User: The target is a KTSC domain-containing protein from Methanomicrobiales: MERQPVQSRILRSVGYDDSTKILEIEFQTGLVYQYSGVPPKVCADLMHSAEIGKYFSEKVRPRFQTKQVSAK

The starting antibody Fv, numbered sequentially along each chain, is: VH: QVQLVQSGAEVKKPGASVKVSCKASGYDINRHLTHWVRQAPGQGLEWMGRILAERGLTKYAPRLQDRVTMTRDTSTSTVYMELSSLRSEDTAVYYCARLGEYFTSPYQTDDYWGQGTTVTVSS VL: DVVMTQSPLSLPVTLGQPASISCKSSQSLDKNPWLNTLNWFQQRPGQSPRRLIYKVSNRDSGVPDRFSGSGSGTDFTLKISRVEAEDVGVYYCMQQSLLSITFGQGTRLEIK

Structure prediction before any mutation:
Amino acid sequence: MERQPVQSRILRSVGYDDSTKILEIEFQTGLVYQYSGVPPKVCADLMHSAEIGKYFSEKVRPRFQTKQVSAK
Amino acid sequence: QVQLVQSGAEVKKPGASVKVSCKASGYDINRHLTHWVRQAPGQGLEWMGRILAERGLTKYAPRLQDRVTMTRDTSTSTVYMELSSLRSEDTAVYYCARLGEYFTSPYQTDDYWGQGTTVTVSS
Amino acid sequence: DVVMTQSPLSLPVTLGQPASISCKSSQSLDKNPWLNTLNWFQQRPGQSPRRLIYKVSNRDSGVPDRFSGSGSGTDFTLKISRVEAEDVGVYYCMQQSLLSITFGQGTRLEIK
Repeated sequence: MERQPVQSRILRSVGYDDSTKILEIEFQTGLVYQYSGVPPKVCADLMHSAEIGKYFSEKVRPRFQTKQVSAK
Repeated sequence: QVQLVQSGAEVKKPGASVKVSCKASGYDINRHLTHWVRQAPGQGLEWMGRILAERGLTKYAPRLQDRVTMTRDTSTSTVYMELSSLRSEDTAVYYCARLGEYFTSPYQTDDYWGQGTTVTVSS
Repeated sequence: DVVMTQSPLSLPVTLGQPASISCKSSQSLDKNPWLNTLNWFQQRPGQSPRRLIYKVSNRDSGVPDRFSGSGSGTDFTLKISRVEAEDVGVYYCMQQSLLSITFGQGTRLEIK
């Protein structure tokens, strides 16, 4: 999945596929996780947040099921 | 099941380098960070840095960043820590560890530690 | 970044009595709870460390319930309700973030 770089102390890049509702997160560690069932509005709110890492930790991580994927 | 097995003890002179290996078994080393922690005799634990083996992506403790290098060989499920320009204060037991992920996963994973490798730096 | 300061550094305890170990961070861990967490480790003589407590107060699997963690902000505590002979060793608090890890100096627990 294509990801866009972000300015965050915990996130490195963020990708989203609207057809599958999958949000893909690369962490500053290089680990990559996918979050399923993420509405487009949540992705938009994440990407427009002044503190994208805080938004992720409070609004995304606790709400959506996740799986680890290859870091490539 | 999960094991981290380190290379044997080393004796070095000041100014030399040392490279310690850590072989993982029972899990996919590419899916987890590997950390290095050292402990000087009678002293506390000091974090040295970490590596993600899949990408070779590293982060080093600022005190050591100009002397430490971490590498891996994914074909043998092994990570390495190399410390250069050794000094007597680098005498320590060196541990590799999988410390569990808190921020990258909603699930807390267990920690696992290697047996430790004693490095003695003496003139 | 974050400095972790433990007290006491040496803790002689009578068998069967409670023990308490303090850990203070140089920065509040509550201001940015998404950046940091606080863990406790035990190192028995001659052994590798093992985690006892994660995320301030959660016991790891197989850790006896006489161990408990508490705290917030800059002040954290590990308690042992009744010290047993097998509890001898050094205890470390650890601040963990995605970018770095910092240990306290350690507290040596001994039976007097």

Advisor: All structures and binding effects here are computed predictions, not measurements.

User: Where does a variant with heavy-chain Leu52 to Ile and light-chain Leu98 to Gln stand against the starting parent? Leu52 rests on target Gly30 and Leu31, and Leu98 on target Ile10 and Thr29.

Advisor: Far behind in predicted binding, so the parent stays. No reliable bound structure emerges. Altered branching or added polarity could spoil these hydrophobic contacts.

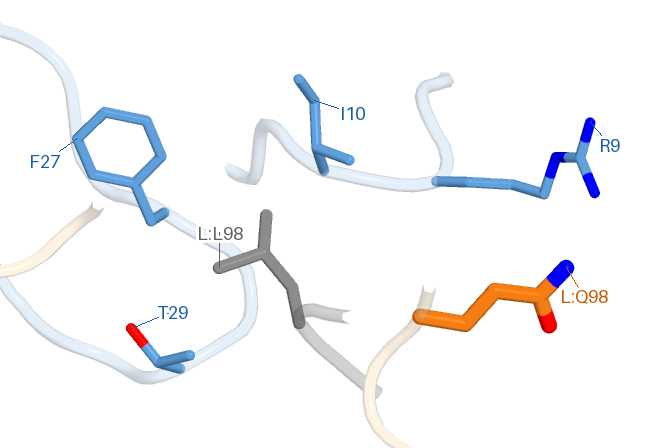
Light-chain Leu98 to Gln is overlaid on the parent's pose, old side chain gray and new orange, with target Ile10 and Thr29 in blue. The close-ups each come from a single predicted structure, whose polar contacts are dashed; the text follows the consensus of the predictions, so the two can differ.

User: How does heavy-chain Thr104 to Tyr change affinity? The threonine lies against target Phe27 and Tyr33.

Advisor: It is predicted to raise it, and this variant becomes the parent. Tyrosine keeps both contacts, reaches target Leu31, and hydrogen-bonds to target Thr29 and, through its backbone, target Tyr35. Its ring probably fills this largely hydrophobic patch better.

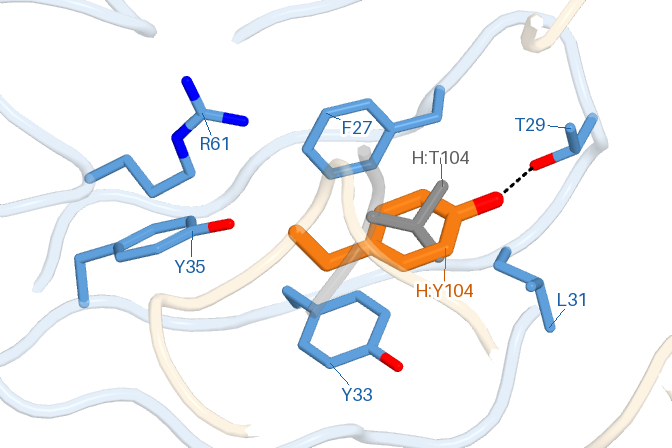
Heavy-chain Thr104 to Tyr is shown with target Phe27, Thr29, Leu31, Tyr33 and Tyr35.

User: What would you expect from heavy-chain Arg31 to Ser with light-chain Leu98 to Val? Arg31 touches and hydrogen-bonds to target Gln68, while Leu98 meets target Ile10 and Thr29.

Advisor: I would expect weaker binding. Ser31 retains only its backbone bond to target Gln68, and Val98 loses target Thr29, although heavy-chain Leu33 gains target Leu31. Either replacement may be too short.

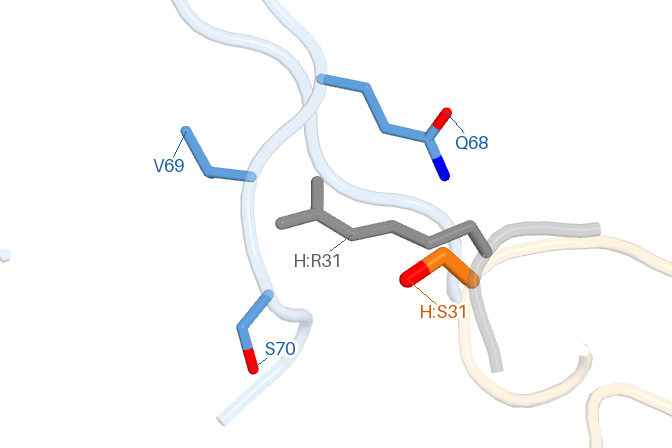
Heavy-chain Arg31 to Ser appears beside target Gln68, Val69 and Ser70.

User: Where does heavy-chain Pro106 to Tyr with light-chain Leu35 to Gln rank? The proline grazes target Arg61, and the leucine leans on target Arg9.

Advisor: Far behind the parent in the predictions, with no dependable complex to inspect. Swapping proline for a bulky ring might reshape CDR-H3, but the glutamine could also be responsible.

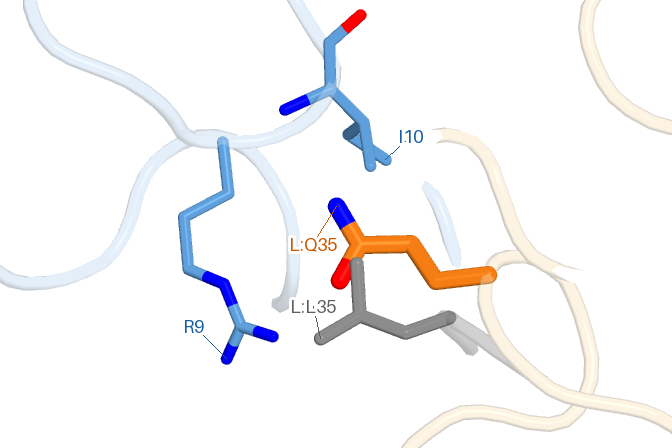
Light-chain Leu35 to Gln is overlaid on the parent's pose near target Arg9 and Ile10.

User: How is affinity affected by heavy-chain Tyr104 to Leu with light-chain Trp34 to Gln? Tyr104 occupies the patch around target Phe27, and Trp34 spans target Ile10, Gly53, Lys54 and Ser57.

Advisor: Predicted affinity falls sharply, and the binding geometry is uncertain. Removing both aromatic side chains probably sacrifices too much packing surface.

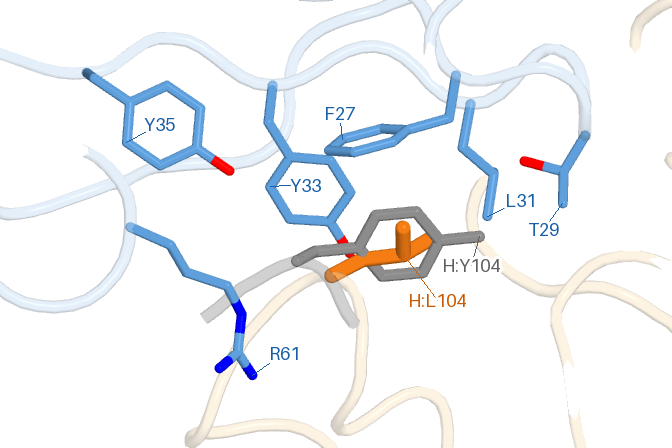
Heavy-chain Tyr104 to Leu is shown with target Phe27, Leu31 and Tyr33.

User: What should heavy-chain Ser105 to Asn do to binding, if anything? The serine only brushes target Arg61 and Thr66.

Advisor: It is expected to weaken it. Asn105 settles against target Thr66, and heavy-chain Arg31, Leu33 and Glu101 gain contacts, but Arg31 loses its hydrogen bond to the backbone of target Gln68. These mixed changes do not clearly explain the decline.

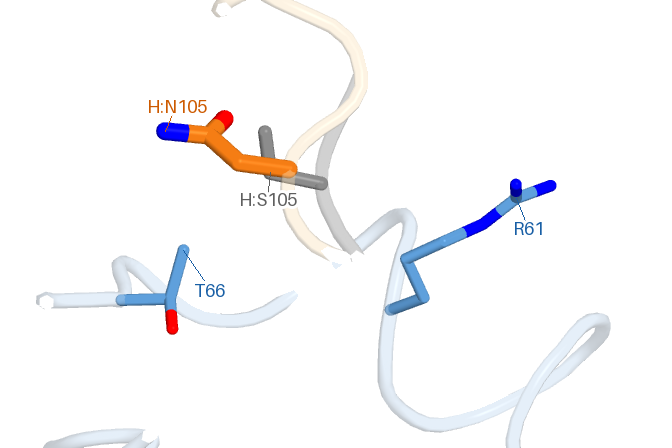
Heavy-chain Ser105 to Asn appears with target Arg61 and Thr66.

User: Where does heavy-chain Leu57 to Lys with light-chain Trp34 to Ser stand? Leu57 skims target Arg12 and Gln28 through Gly30, while Trp34 covers target Ile10 and the helix around Lys54.

Advisor: Behind the parent, as modelled. Lys57 touches target Thr29 but sits near the positive target Arg12. Ser34 keeps only target Ser57, now with a hydrogen bond. Heavy-chain Glu54 and Arg55 also lose their hold around target Ser70 and Ala71. Repulsion and lost packing may both matter.

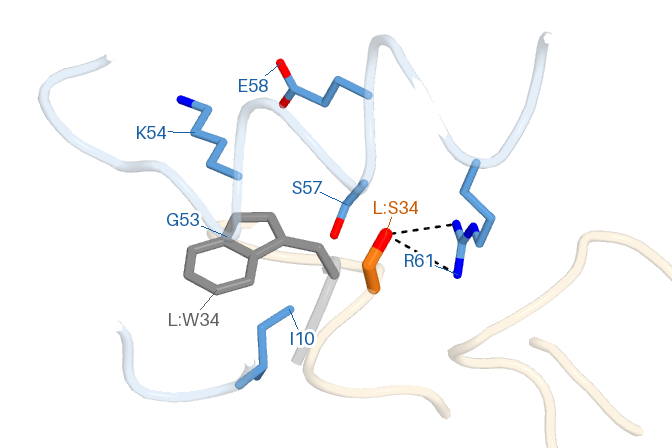
Light-chain Trp34 to Ser is shown with target Ile10, Gly53, Lys54 and Ser57.

User: How do heavy-chain Leu33 to Met and Tyr102 to Leu change affinity? Leu33 contacts target Thr29, and the Tyr102 backbone hydrogen-bonds to target Arg61.

Advisor: Together they lower computed affinity. Both interactions survive, Met33 adds target Leu31, and heavy-chain Arg55 and light-chain Leu99 gain packing, so the contacts leave this loss unexplained.

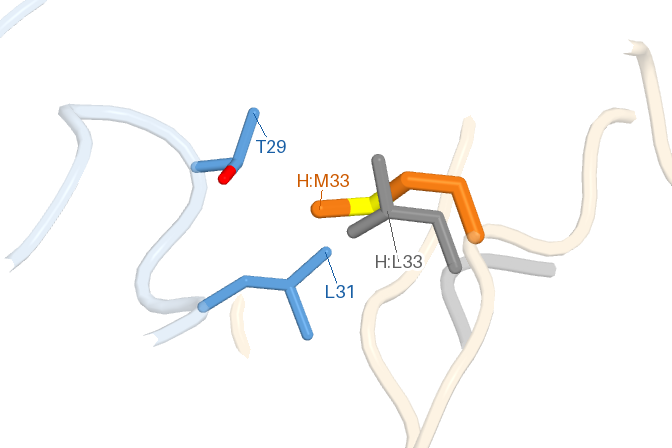
Heavy-chain Leu33 to Met appears beside target Thr29 and Leu31.

User: What would you expect of heavy-chain Arg31 to Leu and Arg55 to Trp? Arg31 hydrogen-bonds to target Gln68. Arg55 forms a salt bridge with target Glu26, touches target Ala71 and lies near target Arg12.

Advisor: Much weaker predicted binding, with no trustworthy placement of the antibody. Neither hydrophobic replacement can reproduce arginine's charge and range of hydrogen bonds, which may be the cause.

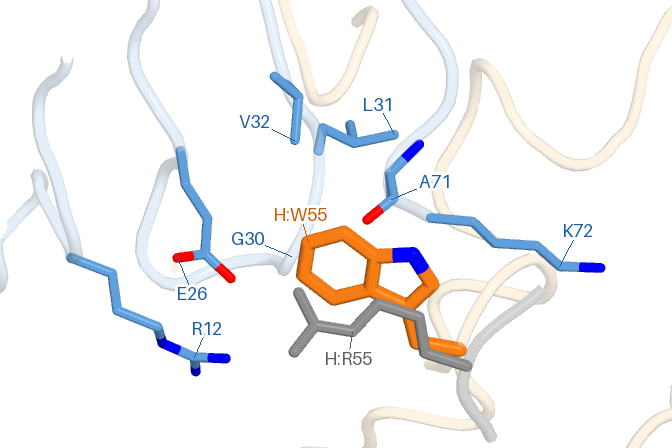
Heavy-chain Arg55 to Trp is overlaid on the parent's pose near target Arg12, Glu26 and Ala71.

User: Where does heavy-chain Leu33 to Tyr rank on its own? The leucine sits against target Thr29.

Advisor: Far behind the parent in predicted binding, and its contacts cannot be assigned reliably. A rigid ring may not fit the space leucine occupies.

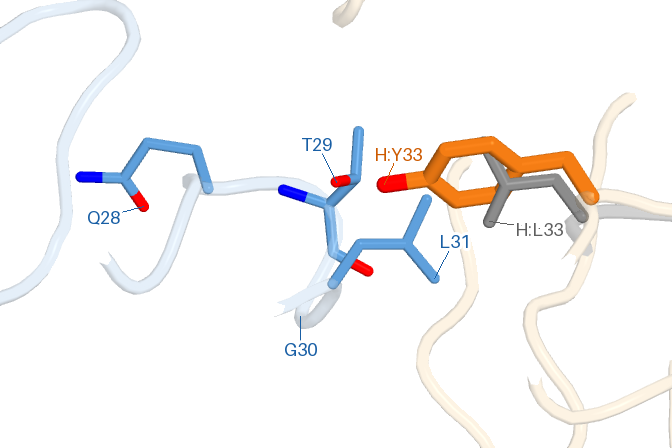
Heavy-chain Leu33 to Tyr is overlaid on the parent's pose beside target Gln28 through Leu31.

User: How does affinity respond to heavy-chain Arg50 to His and Arg55 to Tyr? Arg50 lightly contacts target Gln28 and Thr29, while Arg55 pairs with target Glu26.

Advisor: It is predicted to drop steeply, leaving no convincing bound arrangement. Losing the salt bridge would fit both variants that replace Arg55, though neither isolates that edit.

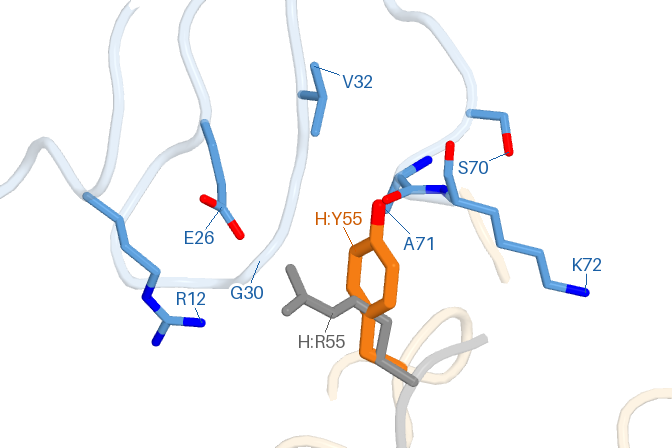
Heavy-chain Arg55 to Tyr is overlaid on the parent's pose near target Arg12, Glu26 and Ala71.

User: What should heavy-chain Phe103 to Trp with light-chain Leu35 to Asp do to binding? Phe103 just reaches target Phe27, Phe56 and Arg61, and Leu35 rests on target Arg9.

Advisor: They are predicted to strengthen it greatly, making this variant the parent. Asp35 forms a salt bridge with target Arg9, the Trp103 backbone hydrogen-bonds to target Arg61, and light-chain Trp34 gains target Glu51. Charge pairing and a better-seated CDR-H3 may both contribute.

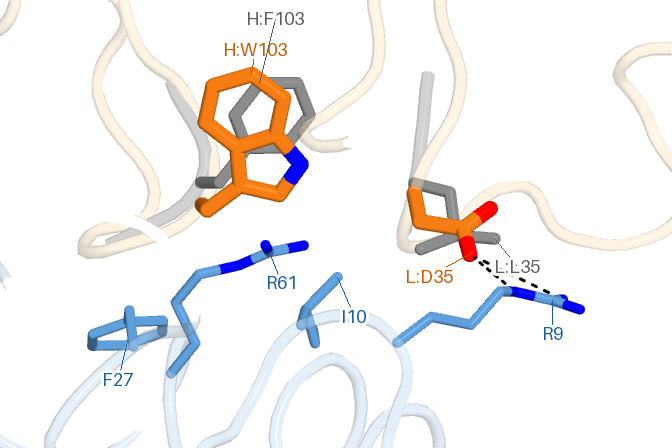
Heavy-chain Phe103 to Trp and light-chain Leu35 to Asp appear with target Arg9, Ile10, Phe27 and Arg61.

User: Where does a variant with light-chain Asn32 to Tyr and Leu98 to Ile stand? Asn32 grazes target Arg9, and Leu98 contacts target Ile10 and Thr29.

Advisor: Ahead in predicted binding, so it becomes the parent. Tyr32 lies against target Arg9, Ile98 adds target Gln28 to leucine's contacts, and light-chain Trp34 picks up target Ile10. An aromatic face suits arginine, and isoleucine may fit this loop more closely, but their contributions cannot be separated.

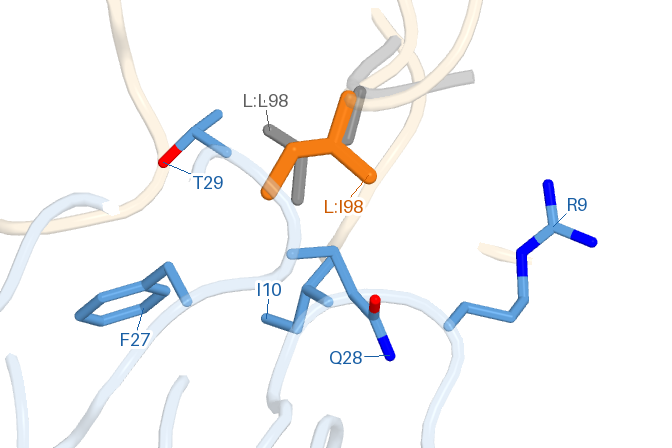
Light-chain Leu98 to Ile is shown with target Ile10, Gln28 and Thr29.

User: How do light-chain Trp34 to Tyr and Asn36 to Thr change affinity? Trp34 now covers target Ile10, Gly53 and Lys54, while Asn36 brushes target Arg9.

Advisor: Predicted affinity is about unchanged, and the parent stays. Tyr34 rests on target Lys54 and Ser57, and Thr36 remains marginal. Another aromatic ring seems able to serve against this helix.

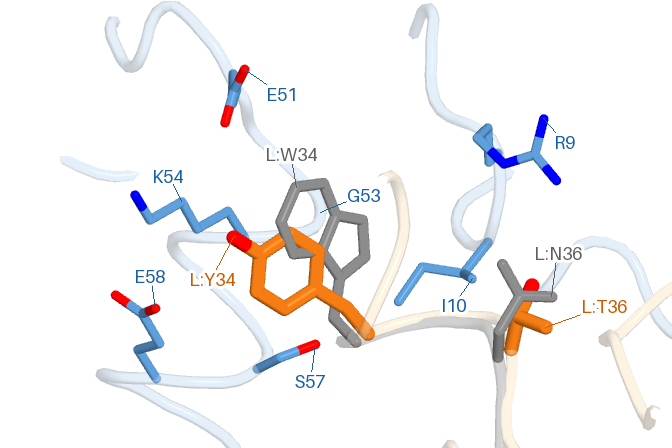
Light-chain Trp34 to Tyr and Asn36 to Thr appear with target Arg9, Ile10, Lys54 and Ser57.

User: What would you expect from heavy-chain Trp103 to Tyr? In this parent, tryptophan presses against target Phe27 and Thr29, and its backbone bonds to target Arg61.

Advisor: I would expect weaker binding. Tyrosine keeps the backbone bond and target Phe27 but trades target Thr29 for Ile10, while heavy-chain Glu54 gains a backbone bond to target Lys72. Tryptophan's larger ring system probably fills this space better.

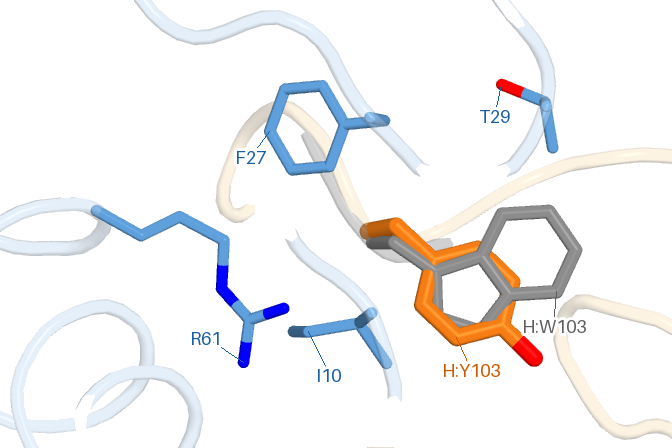
Heavy-chain Trp103 to Tyr is shown with target Ile10, Phe27, Thr29 and Arg61.

User: Where does heavy-chain Tyr104 to Val rank? The tyrosine touches target Phe27, Leu31 and Tyr33 and hydrogen-bonds to target Thr29 and Tyr35.

Advisor: Behind the parent, by prediction. Valine loses target Leu31 and the bond to target Thr29, although heavy-chain Arg31 and Glu101 gain contacts. Like the similarly sized threonine, it probably lacks the reach to span this patch.

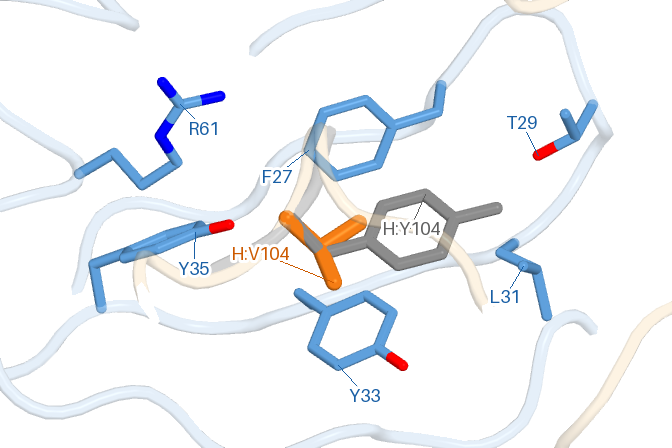
Heavy-chain Tyr104 to Val appears with target Phe27, Thr29, Leu31 and Tyr33.

User: Which design is best overall?

Advisor: The current parent, predicted to bind far better than the start, with a confidently modelled interface. It carries heavy-chain Phe103 to Trp and Thr104 to Tyr, plus light-chain Asn32 to Tyr, Leu35 to Asp and Leu98 to Ile.

Its sequence is: VH: QVQLVQSGAEVKKPGASVKVSCKASGYDINRHLTHWVRQAPGQGLEWMGRILAERGLTKYAPRLQDRVTMTRDTSTSTVYMELSSLRSEDTAVYYCARLGEYWYSPYQTDDYWGQGTTVTVSS VL: DVVMTQSPLSLPVTLGQPASISCKSSQSLDKYPWDNTLNWFQQRPGQSPRRLIYKVSNRDSGVPDRFSGSGSGTDFTLKISRVEAEDVGVYYCMQQSILSITFGQGTRLEIK

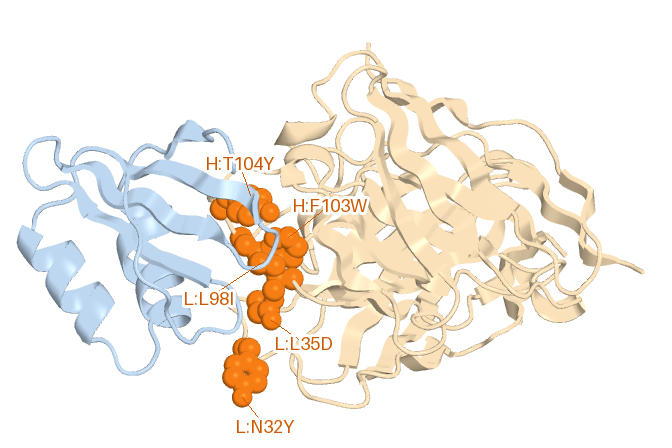
The whole complex shows the target in pale blue and the antibody in pale orange, with side chains that differ from the start as orange spheres.

User: What does this target want from a binder?

Advisor: The predictions most clearly favor large aromatics around target Phe27 and Thr29: single edits support tryptophan at heavy-chain 103 and tyrosine at 104. Paired edits suggest an acid at light-chain 35 and an aromatic at 32 for target Arg9, an aromatic at light-chain 34 against the helix, and isoleucine at light-chain 98 by target Ile10.

They also favor keeping heavy-chain Arg31 for target Gln68, Arg55 for target Glu26, and the heavy-chain leucines at 33 and 52 along target Thr29 through Leu31. They disfavor tyrosine at heavy-chain 33, short side chains at 104 and asparagine at 105. More tentatively, they argue against adding positive charge near target Arg12 or replacing the aromatic at light-chain 34 with a smaller polar residue.